Designing an antibody against HxsD

The starting design is an antibody Fv, a pair of heavy and light variable domains, and it has no reliably predicted way of sitting on its target, the His-Xaa-Ser system protein HxsD from Kosakonia. All structures and binding effects described here come from computation, not experiment.

Target sequence: MNYINRISSNPWDYTLYQIIDGGFVLKVIFSEGVYKVDIERYFLFAADEIIKPLDAEYMKVLLESIRCDYARFQSQEITKESVSDWLCYCG

Starting design: VH: QVQLVQSGAEVVKPGASVKVSCKASGYTFRSIIMHWVRQAPGQGLEWIGSILKFLRKINYAQKFQGRATLTVDTSISTAYMELSRLRSDDTAVYYCTRQDFEYNTGPAVWGKGTTVTVSS VL: DIVMTQTPLSLSVTPGQPASISCKSSQSLLYSSGNTYLSWYLQKPGQSPQSLIYKVSNRASGVPDRFSGSGSGTDFTLKISRVEAEDVGVYYCGQNPLFTITFGSGTKVEIK

Predicted complex (target, then binder):
């Protein structure tokens, strides 16, 4: 069974989850359109693709890359529904 | 040792569909990305798509979007690639290859290939 | 879409001599993680492809030391320090950021 644990976050910015025996799920908040509506997008990363998950400056650079070059990360995107199957674990 | 065992050769008519299987032995299927790649006679390698079943993550190359369908039956550790509306230029050897989701060291294990021949 | 261009398209090498294959991508393959997901594959005659190199320069398990990869950004090279008879086949570069693979067109290596 895979458990997804929250390991770092910044309100209205991102939440990083670690998958037991796996990589990461990164929730990123995007502000889209003229009205700046917040949209959540979820991305998969291998364990070695986020090498400093607890380093604020590292995460800031990664988040900037995702927001500025979304197309590069689009192949890694998953649905909120896929993540929700594993969020029933309560620590 | 992890091995990928693919289904046997197929001869099919234009307009039909084909479903190739790839059985993974000797491991849990949970953290595996299965890629599908084909090679037409005398041609290079062409990526079709990939699937990570437990997170319902499926990607297709644009050329195959709408024609290819990737599935996994975890109870028998078997991945499938189905290609519909076949034409003669779909004649190729179809490979499965597995990649570890936890660490990106690339595809590590390749199936032996399944020859699909589209002929009238 | 990323385009991977290999040169030369074919290469005849005297046994024991070095060989070099170039792969160029239409876009930088460098990710913010510091990783570059450029791989090399070999398909020997009548066989499935096999992985040689991942992340530019890391040899896959069982790959001899005579194979080395280098490069950065958009320009990458596979070198074989001393070509042996068993090295004949078609070499492919590929960009593999986990869920997708973009292959180069291939380079055929033969012994002359």
């Amino acid at each position: 069974m895979n458990y997804i644990n929250r390991i770092s976050s910044n309100p209205w910015d991102y939440t990083l989850y670690q998958i037991i025996d796996g990589g990461f799920v990164l929730k990123v908040i995007f502000s889209e359109g003229v009205y700046k509506v917040d949209i959540e997008r979820y991305f998969l990363f291998a364990a070695d693709e986020i090498i400093k998950p607890l380093d604020a400056e590292y995460m800031k650079v990664l988040l900037e890359s995702i927001r500025c070059d979304y197309a590069r990360f689009q192949s890694q995107e998953i649905t909120k529904e896929s993540v929700s199957d594993w969020l029933c674990y309560c620590g | 040792q992890v091995q990928l065992v693919q289904s046997g050769a197929e001869v099919v008519k234009p307009g039909a569909s084909v479903k190739v299987s790839c059985k993974a032995s000797g491991y849990t299927f949970r953290s595996i990305i299965m890629h599908w790649v084909r090679q037409a006679p005398g041609q290079g390698l062409e990526w079709i798509g990939s699937i990570l079943k437990f997170l319902r993550k499926i990607n297709y190359a644009q050329k195959f979007q709408g024609r290819a369908t990737l599935t996994v039956d975890t109870s028998i550790s078997t991945a499938y690639m189905e290609l519909s509306r076949l034409r003669s230029d779909d004649t190729a050897v179809y490979y499965c290859t597995r990649q570890d989701f936890e660490y990106n060291t690339g595809p590590a294990v390749w199936g032996k290939g399944t020859t699909v021949t589209v002929s009238s | 879409d990323i385009v991977m261009t290999q040169t030369p398209l074919s290469l005849s090498v005297t046994p024991g001599q070095p060989a070099s294959i170039s792969c160029k991508s239409s876009q930088s393959l460098l990710y913010s993680s510091g990783n570059t997901y450029l791989s090399w594959y070999l398909q020997k005659p009548g066989q499935s492809p096999q992985s040689l190199i991942y992340k530019v320069s890391n040899r896959a398990s069982g790959v001899p030391d005579r194979f080395s990869g280098s490069g950065s950004g958009t320009d990458f090279t596979l070198k074989i320090s001393r070509v042996e008879a068993e090295d004949v086949g078609v070499y492919y570069c590929g960009q593999n950021p986990l869920f997708t693979i973009t292959f180069g067109s291939g380079t055929k290596v033969e012994i002359k």

Antibody residues carry H: for the heavy chain or L: for the light, and target residues have no prefix. Numbering runs sequentially along each chain. Each trial is compared with the parent sequence, the best design up to that point.

What does arginine in place of H:Glu102 do in CDR-H3? It is expected to help, and it joins the parent sequence. The antibody now takes a defined pose, with H:Arg102 against Asp21 and Gly22 and its backbone hydrogen-bonded to that of Ala47. A glutamate would plausibly be repelled so near Asp21.

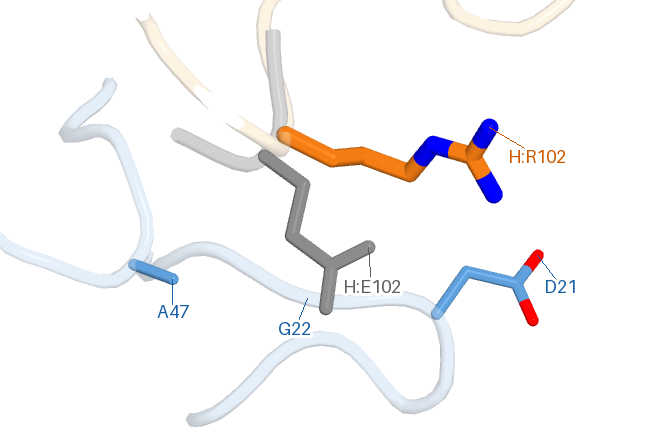
Arginine in place of H:Glu102 near Asp21, Gly22 and Ala47, with the old side chain gray, the new one orange and target residues blue. Throughout, dashed lines are the polar contacts of just the one model drawn; a bond that most other predictions lack is treated as absent in the text.

What if one trial puts leucine in place of H:Phe101, tyrosine in place of H:Arg102, aspartate in place of L:Tyr31 and tyrosine in place of L:Ser32? The set is predicted to be harmful and is dropped. In the parent, H:Phe101 rests on Ile19 and Leu44, H:Arg102 on Asp21 and Gly22, and L:Tyr31 on Arg72 and Phe73. The variant has no dependable pose, and no single mutation can be blamed.

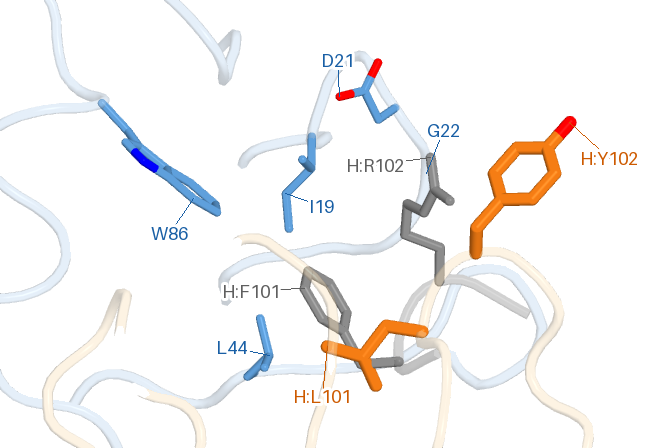
Leucine in place of H:Phe101 and tyrosine in place of H:Arg102, laid onto the earlier pose near Ile19, Asp21, Gly22 and Leu44.

How does threonine fare in place of L:Ser32, in CDR-L1? It is predicted to be harmless but no improvement, so the parent stays. Serine only grazes Val61, Ser65 and Phe73. Threonine packs against Ser65 and hydrogen-bonds to it, apparently adding too little to matter.

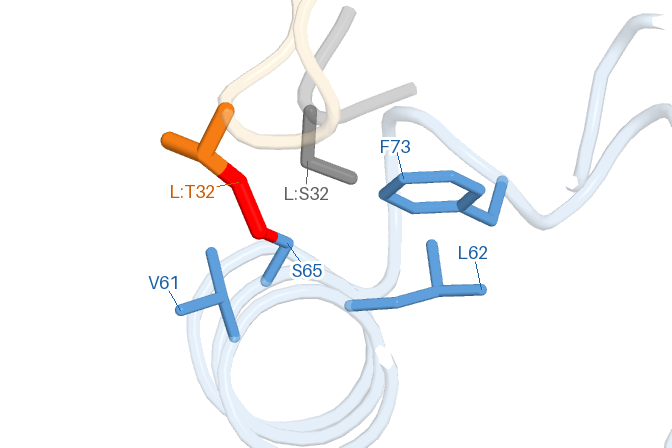
Threonine in place of L:Ser32 near Val61, Leu62, Ser65 and Phe73.

What comes of leucine in place of L:Tyr31, proline in place of L:Asn35, histidine in place of L:Leu98 and leucine in place of L:Phe99? Together they are expected to hurt badly, and none is kept. The pose becomes uncertain. Losing the rings of L:Tyr31, on Arg72 and Phe73, and L:Phe99, on Leu44 and Gln76, may matter, as may proline's constraint on the loop, but these effects cannot be separated.

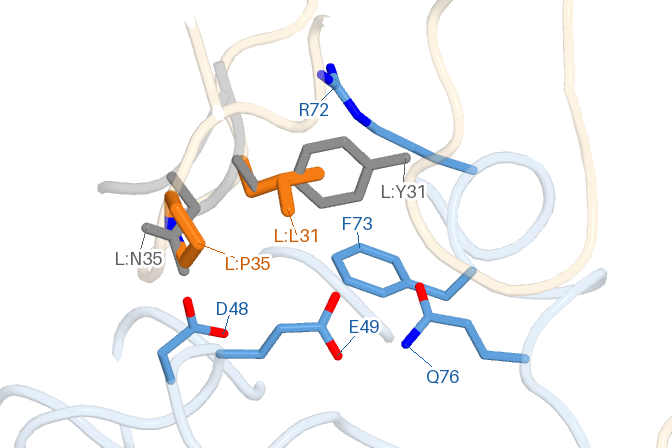
Leucine in place of L:Tyr31 and proline in place of L:Asn35, laid onto the earlier pose near Asp48, Glu49, Arg72 and Phe73.

What about asparagine in place of H:Arg102? The prediction is essentially no change, and arginine stays. Asparagine keeps the Gly22 contact and the backbone bond to Ala47, and hydrogen-bonds to the backbone of Asp21. Since a neutral residue serves equally well, the earlier gain probably owes more to removing glutamate than to adding positive charge.

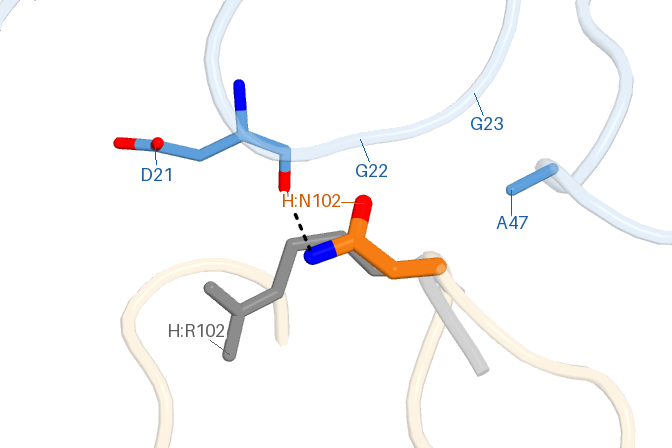
Asparagine in place of H:Arg102 near Asp21, Gly22 and Ala47.

What happens with phenylalanine in place of H:Leu55, in CDR-H2? This mutation is expected to help greatly and enters the parent sequence. Leucine lies against Leu44, Ser82 and Trp86. Phenylalanine retains Leu44, Trp86 and a backbone hydrogen bond to Ser82, while also reaching Ile4, Ile19 and Ile78. The larger ring seems to fill a hydrophobic hollow that leucine only partly occupies.

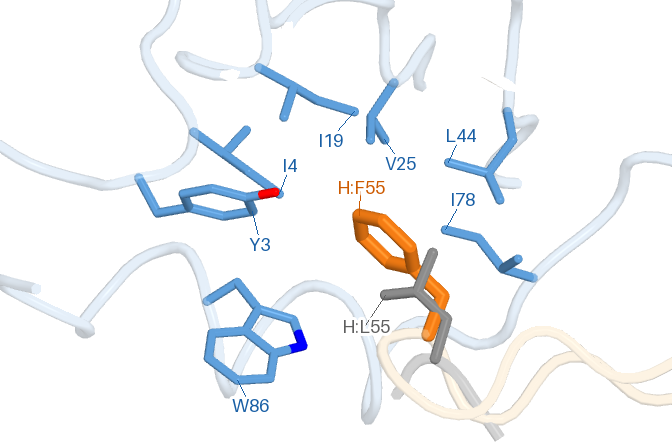
Phenylalanine in place of H:Leu55 among Ile4, Ile19, Leu44, Ile78 and Trp86.

How does isoleucine do in place of H:Phe101? It is predicted to be very harmful and is discarded. Packing on the strand residues Ile19, Leu44 and Phe45 disappears, leaving a backbone hydrogen bond to Ala47. The pose shifts, with H:Phe55 losing Trp86 and H:Lys57 losing Gln76 and Glu77. A short, branched side chain apparently cannot stand in for the ring.

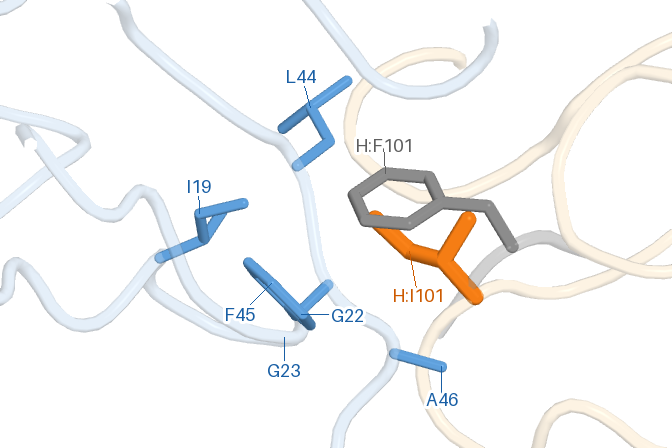
Isoleucine in place of H:Phe101 near Ile19, Leu44, Phe45 and Ala46.

What is the effect of threonine in place of H:Ile32, in CDR-H1? It is predicted to be harmless, with no gain, and the parent stands. Neither residue touches the target consistently, which may explain the tolerance.

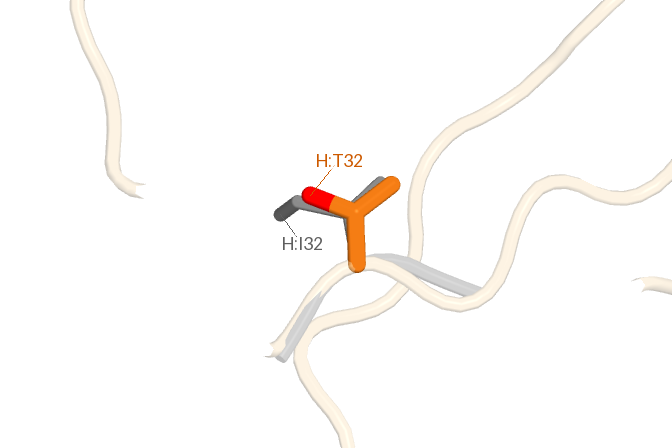
Threonine in place of H:Ile32, with no target residue close enough to draw.

What does threonine in place of L:Ser32 do in the current parent? Again it is expected neither to help nor to hurt, and serine remains. Where serine brushes Leu62 and Ser65, threonine packs on both and on Val61, with a hydrogen bond to Ser65. Extra contact need not mean better predicted binding.

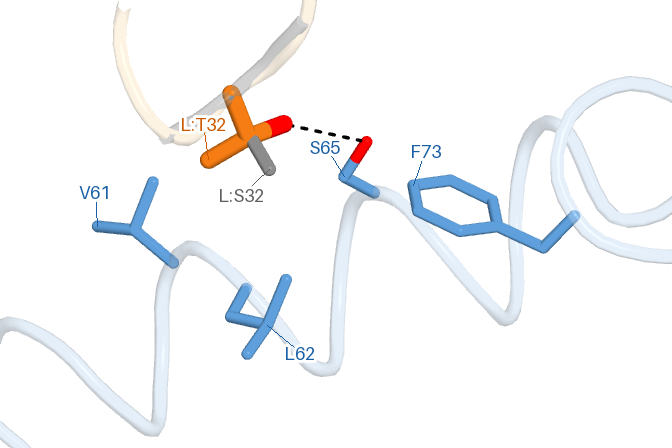
Threonine in place of L:Ser32 beside Val61, Leu62 and Ser65.

And leucine in place of H:Phe101, on its own? This is expected to hurt, so phenylalanine stays. Like isoleucine, leucine makes a backbone bond to Ala47 but gives up Ile19, Leu44 and Phe45. H:Arg102 also loses its bond to the Asp21 backbone. Being hydrophobic is evidently not enough here.

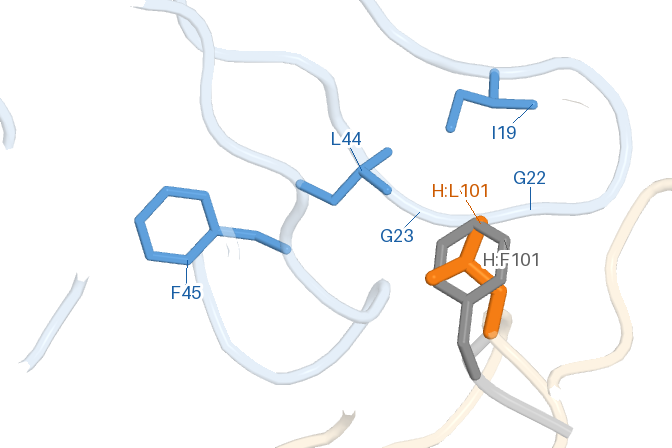
Leucine in place of H:Phe101 near Ile19, Leu44 and Phe45.

What follows from serine in place of H:Arg56, in CDR-H2? The mutation is predicted to be harmless, though no better, and is not adopted. Arginine packs on Ser82 and forms a salt bridge with Asp85, whereas serine just skims Ser82. The bridge appears dispensable, although a new one between H:Arg102 and Asp21 may compensate.

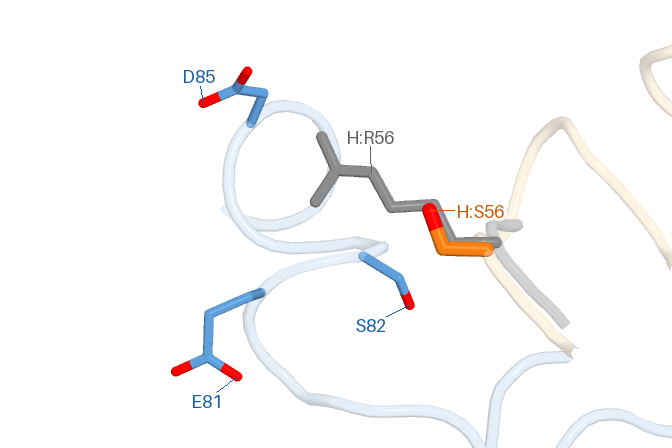
Serine in place of H:Arg56 near Glu81, Ser82 and Asp85.

What about combining alanine in place of H:Arg30, leucine in place of H:Phe55, asparagine in place of H:Arg56 and tyrosine in place of L:Ala60? The combination is expected to hurt severely and is set aside. The salt bridges from H:Arg30 to Asp21 and H:Arg56 to Asp85 vanish, and H:Leu55 misses Ile4, Ile19 and Ile78. L:Tyr60 makes no lasting contact. The return to leucine probably contributes, since it undoes a large gain seen in isolation.

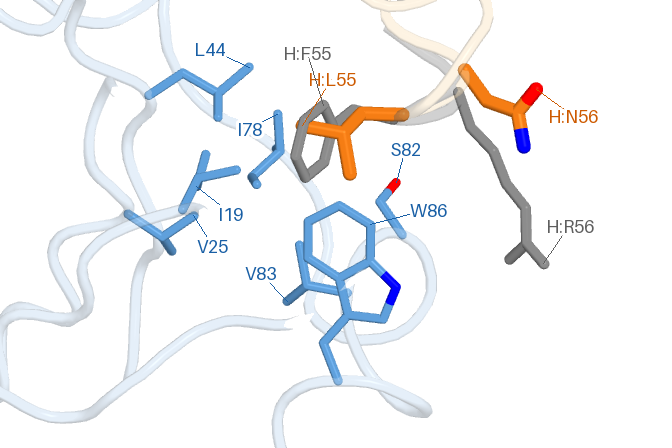
Leucine in place of H:Phe55 and asparagine in place of H:Arg56 near Ile19, Leu44, Ile78, Ser82 and Trp86.

How does lysine fare in place of L:Tyr37, in CDR-L1? Predicted binding stays about level, and tyrosine is retained. Both residues pack on Glu49, with lysine trading a hydrogen bond for a salt bridge. Meanwhile H:Phe55 gains Val83 but loses Ile19 and Trp86, which might offset any benefit.

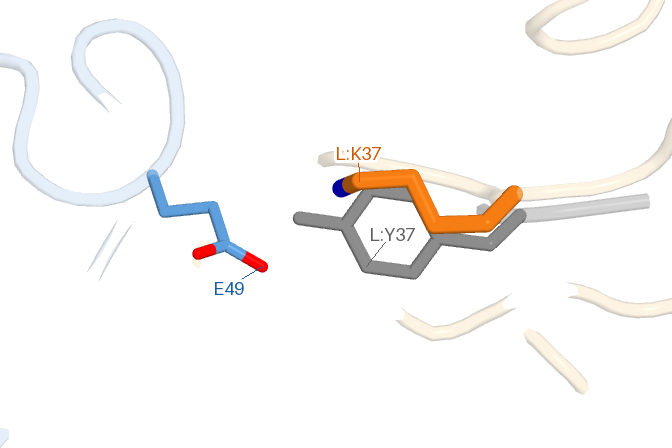
Lysine in place of L:Tyr37 beside Glu49.

What does lysine in place of H:Asn104 do in CDR-H3? It is predicted to be harmful and is not kept. Asparagine hydrogen-bonds to Glu49, while lysine loses that bond and hardly meets Asp48. A positive charge near acidic residues seems of little use unless it is positioned to pair with them.

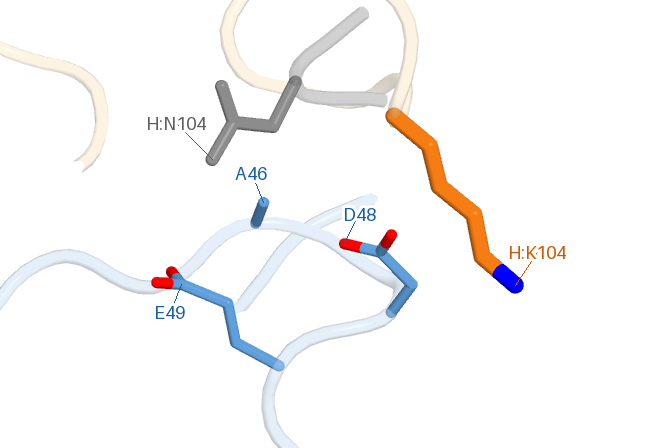
Lysine in place of H:Asn104 near Ala46, Asp48 and Glu49.

What results from isoleucine in place of H:Met34, leucine in place of H:Phe55, asparagine in place of H:Arg102 and alanine in place of L:Asn96? This set is predicted to be very harmful, leaving the parent unchanged. The antibody docks differently: H:Asn102 moves to Ile78, Thr79 and Ser82, and H:Leu55 holds only Ile19 and Leu44. H:Ile34 and L:Ala96, like their predecessors, make no stable target contact. Losing the ring is again a likely contributor, though the others may share the blame.

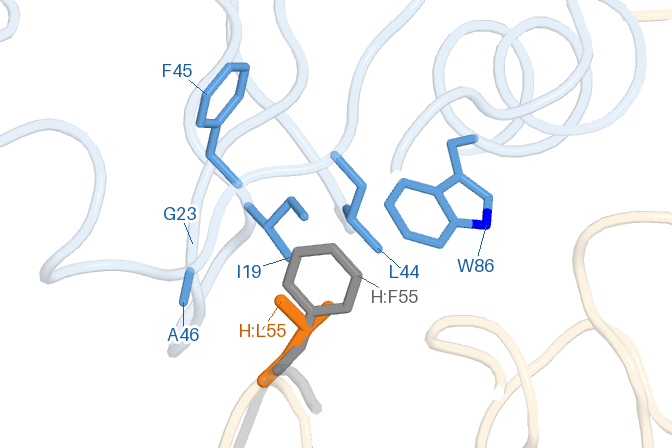
Leucine in place of H:Phe55, with the old binder laid onto the new pose near Ile19, Leu44, Phe45 and Trp86.

What about lysine in place of H:Phe101? It is expected to hurt and is rejected. Lysine hydrogen-bonds to the Gly22 backbone but abandons Ile19, Leu44 and Phe45. Every replacement tried singly here loses that packing, suggesting that the surface suits a broad aromatic ring.

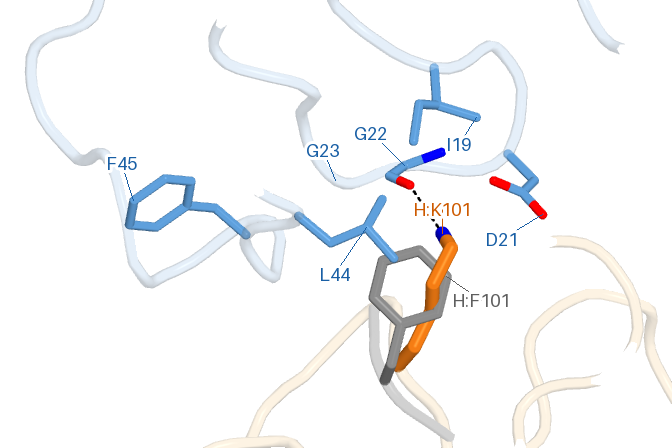
Lysine in place of H:Phe101 near Ile19, Gly22, Leu44 and Phe45.

What happens with arginine in place of H:Ser31, glutamate in place of H:Phe54, asparagine in place of H:Thr105 and arginine in place of L:Tyr31? The group is predicted to be helpful, and all four enter the parent sequence. Unlike serine, H:Arg31 reaches the target, forming a salt bridge with Asp21 and a hydrogen bond to the Ile20 backbone. L:Arg31 exchanges packing on Arg72 and Phe73 for hydrogen bonds to Gln76 and the Arg72 backbone, despite the like charge nearby. H:Glu54 gives up Tyr3 and most contact with Trp86, H:Asn105 stays off the target, and H:Asn104 and L:Tyr37 lose their hydrogen bonds to Glu49. The new bonds may outweigh these losses, but no one mutation can take the credit.

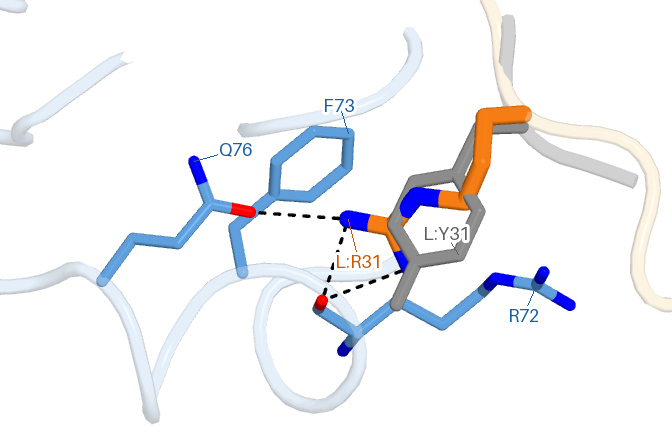
Arginine in place of L:Tyr31 near Arg72, Phe73 and Gln76.

How does glutamate do in place of L:Ser28, in CDR-L1? It is predicted to be harmless without helping, so serine stays. Both residues hydrogen-bond to Arg72 through their backbone, which probably makes the side chain unimportant.

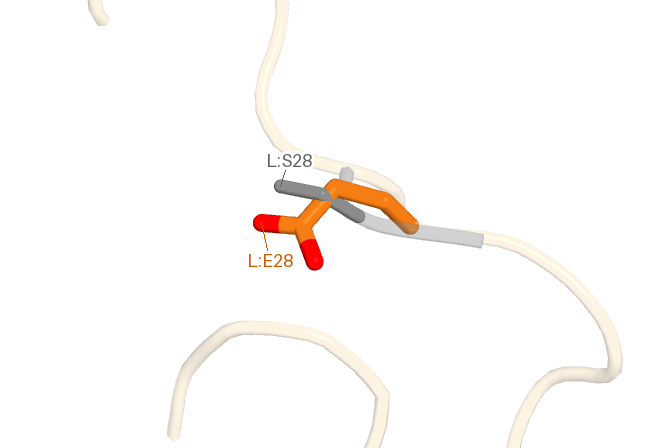
Glutamate in place of L:Ser28, with no target residue close enough to draw.

The best design overall carries H:Arg31, H:Glu54, H:Phe55, H:Arg102, H:Asn105 and L:Arg31. It is predicted to bind far better than the start, with moderate confidence in the modelled interface.

Final design: VH: QVQLVQSGAEVVKPGASVKVSCKASGYTFRRIIMHWVRQAPGQGLEWIGSILKEFRKINYAQKFQGRATLTVDTSISTAYMELSRLRSDDTAVYYCTRQDFRYNNGPAVWGKGTTVTVSS VL: DIVMTQTPLSLSVTPGQPASISCKSSQSLLRSSGNTYLSWYLQKPGQSPQSLIYKVSNRASGVPDRFSGSGSGTDFTLKISRVEAEDVGVYYCGQNPLFTITFGSGTKVEIK

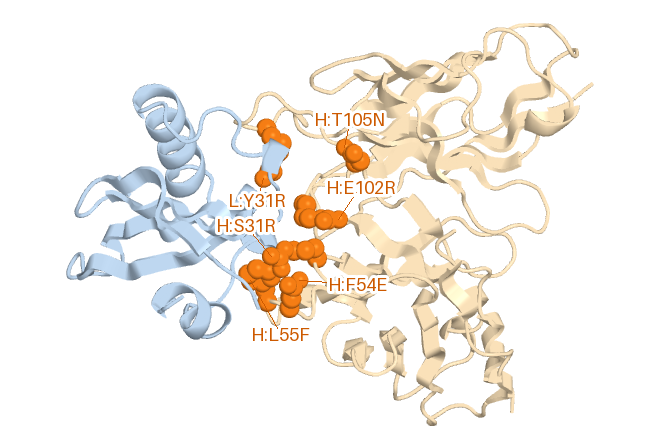
The whole final complex, with the target pale blue, the binder pale orange and side chains that differ from the start as orange spheres.

Above all, the predictions favor aromatic rings on the target's hydrophobic patch: H:Phe55 against Ile19, Leu44, Ile78, Val83 and Trp86, and H:Phe101 against Ile19, Leu44 and Phe45. L:Phe99 also covers Leu44, though it is never varied alone. Near Asp21 they favor arginine or neutral asparagine in place of H:Glu102, with a backbone bond to Ala47. H:Arg30 and H:Arg31 pair with Asp21, but their individual worth is untested.

Around this core, H:Lys57 and H:Asn59 bond to the target backbone at Ser75, CDR-L1 holds Arg72, and L:Lys55 pairs with Asp48. L:Ser28, L:Ser32, L:Tyr37, H:Ile32 and H:Arg56 tolerate the substitutions tried without gaining from them. What the predictions advise against is an aliphatic residue in place of H:Phe55 or H:Phe101, lysine in place of H:Phe101 or H:Asn104, and an acidic side chain in place of H:Arg102, facing Asp21.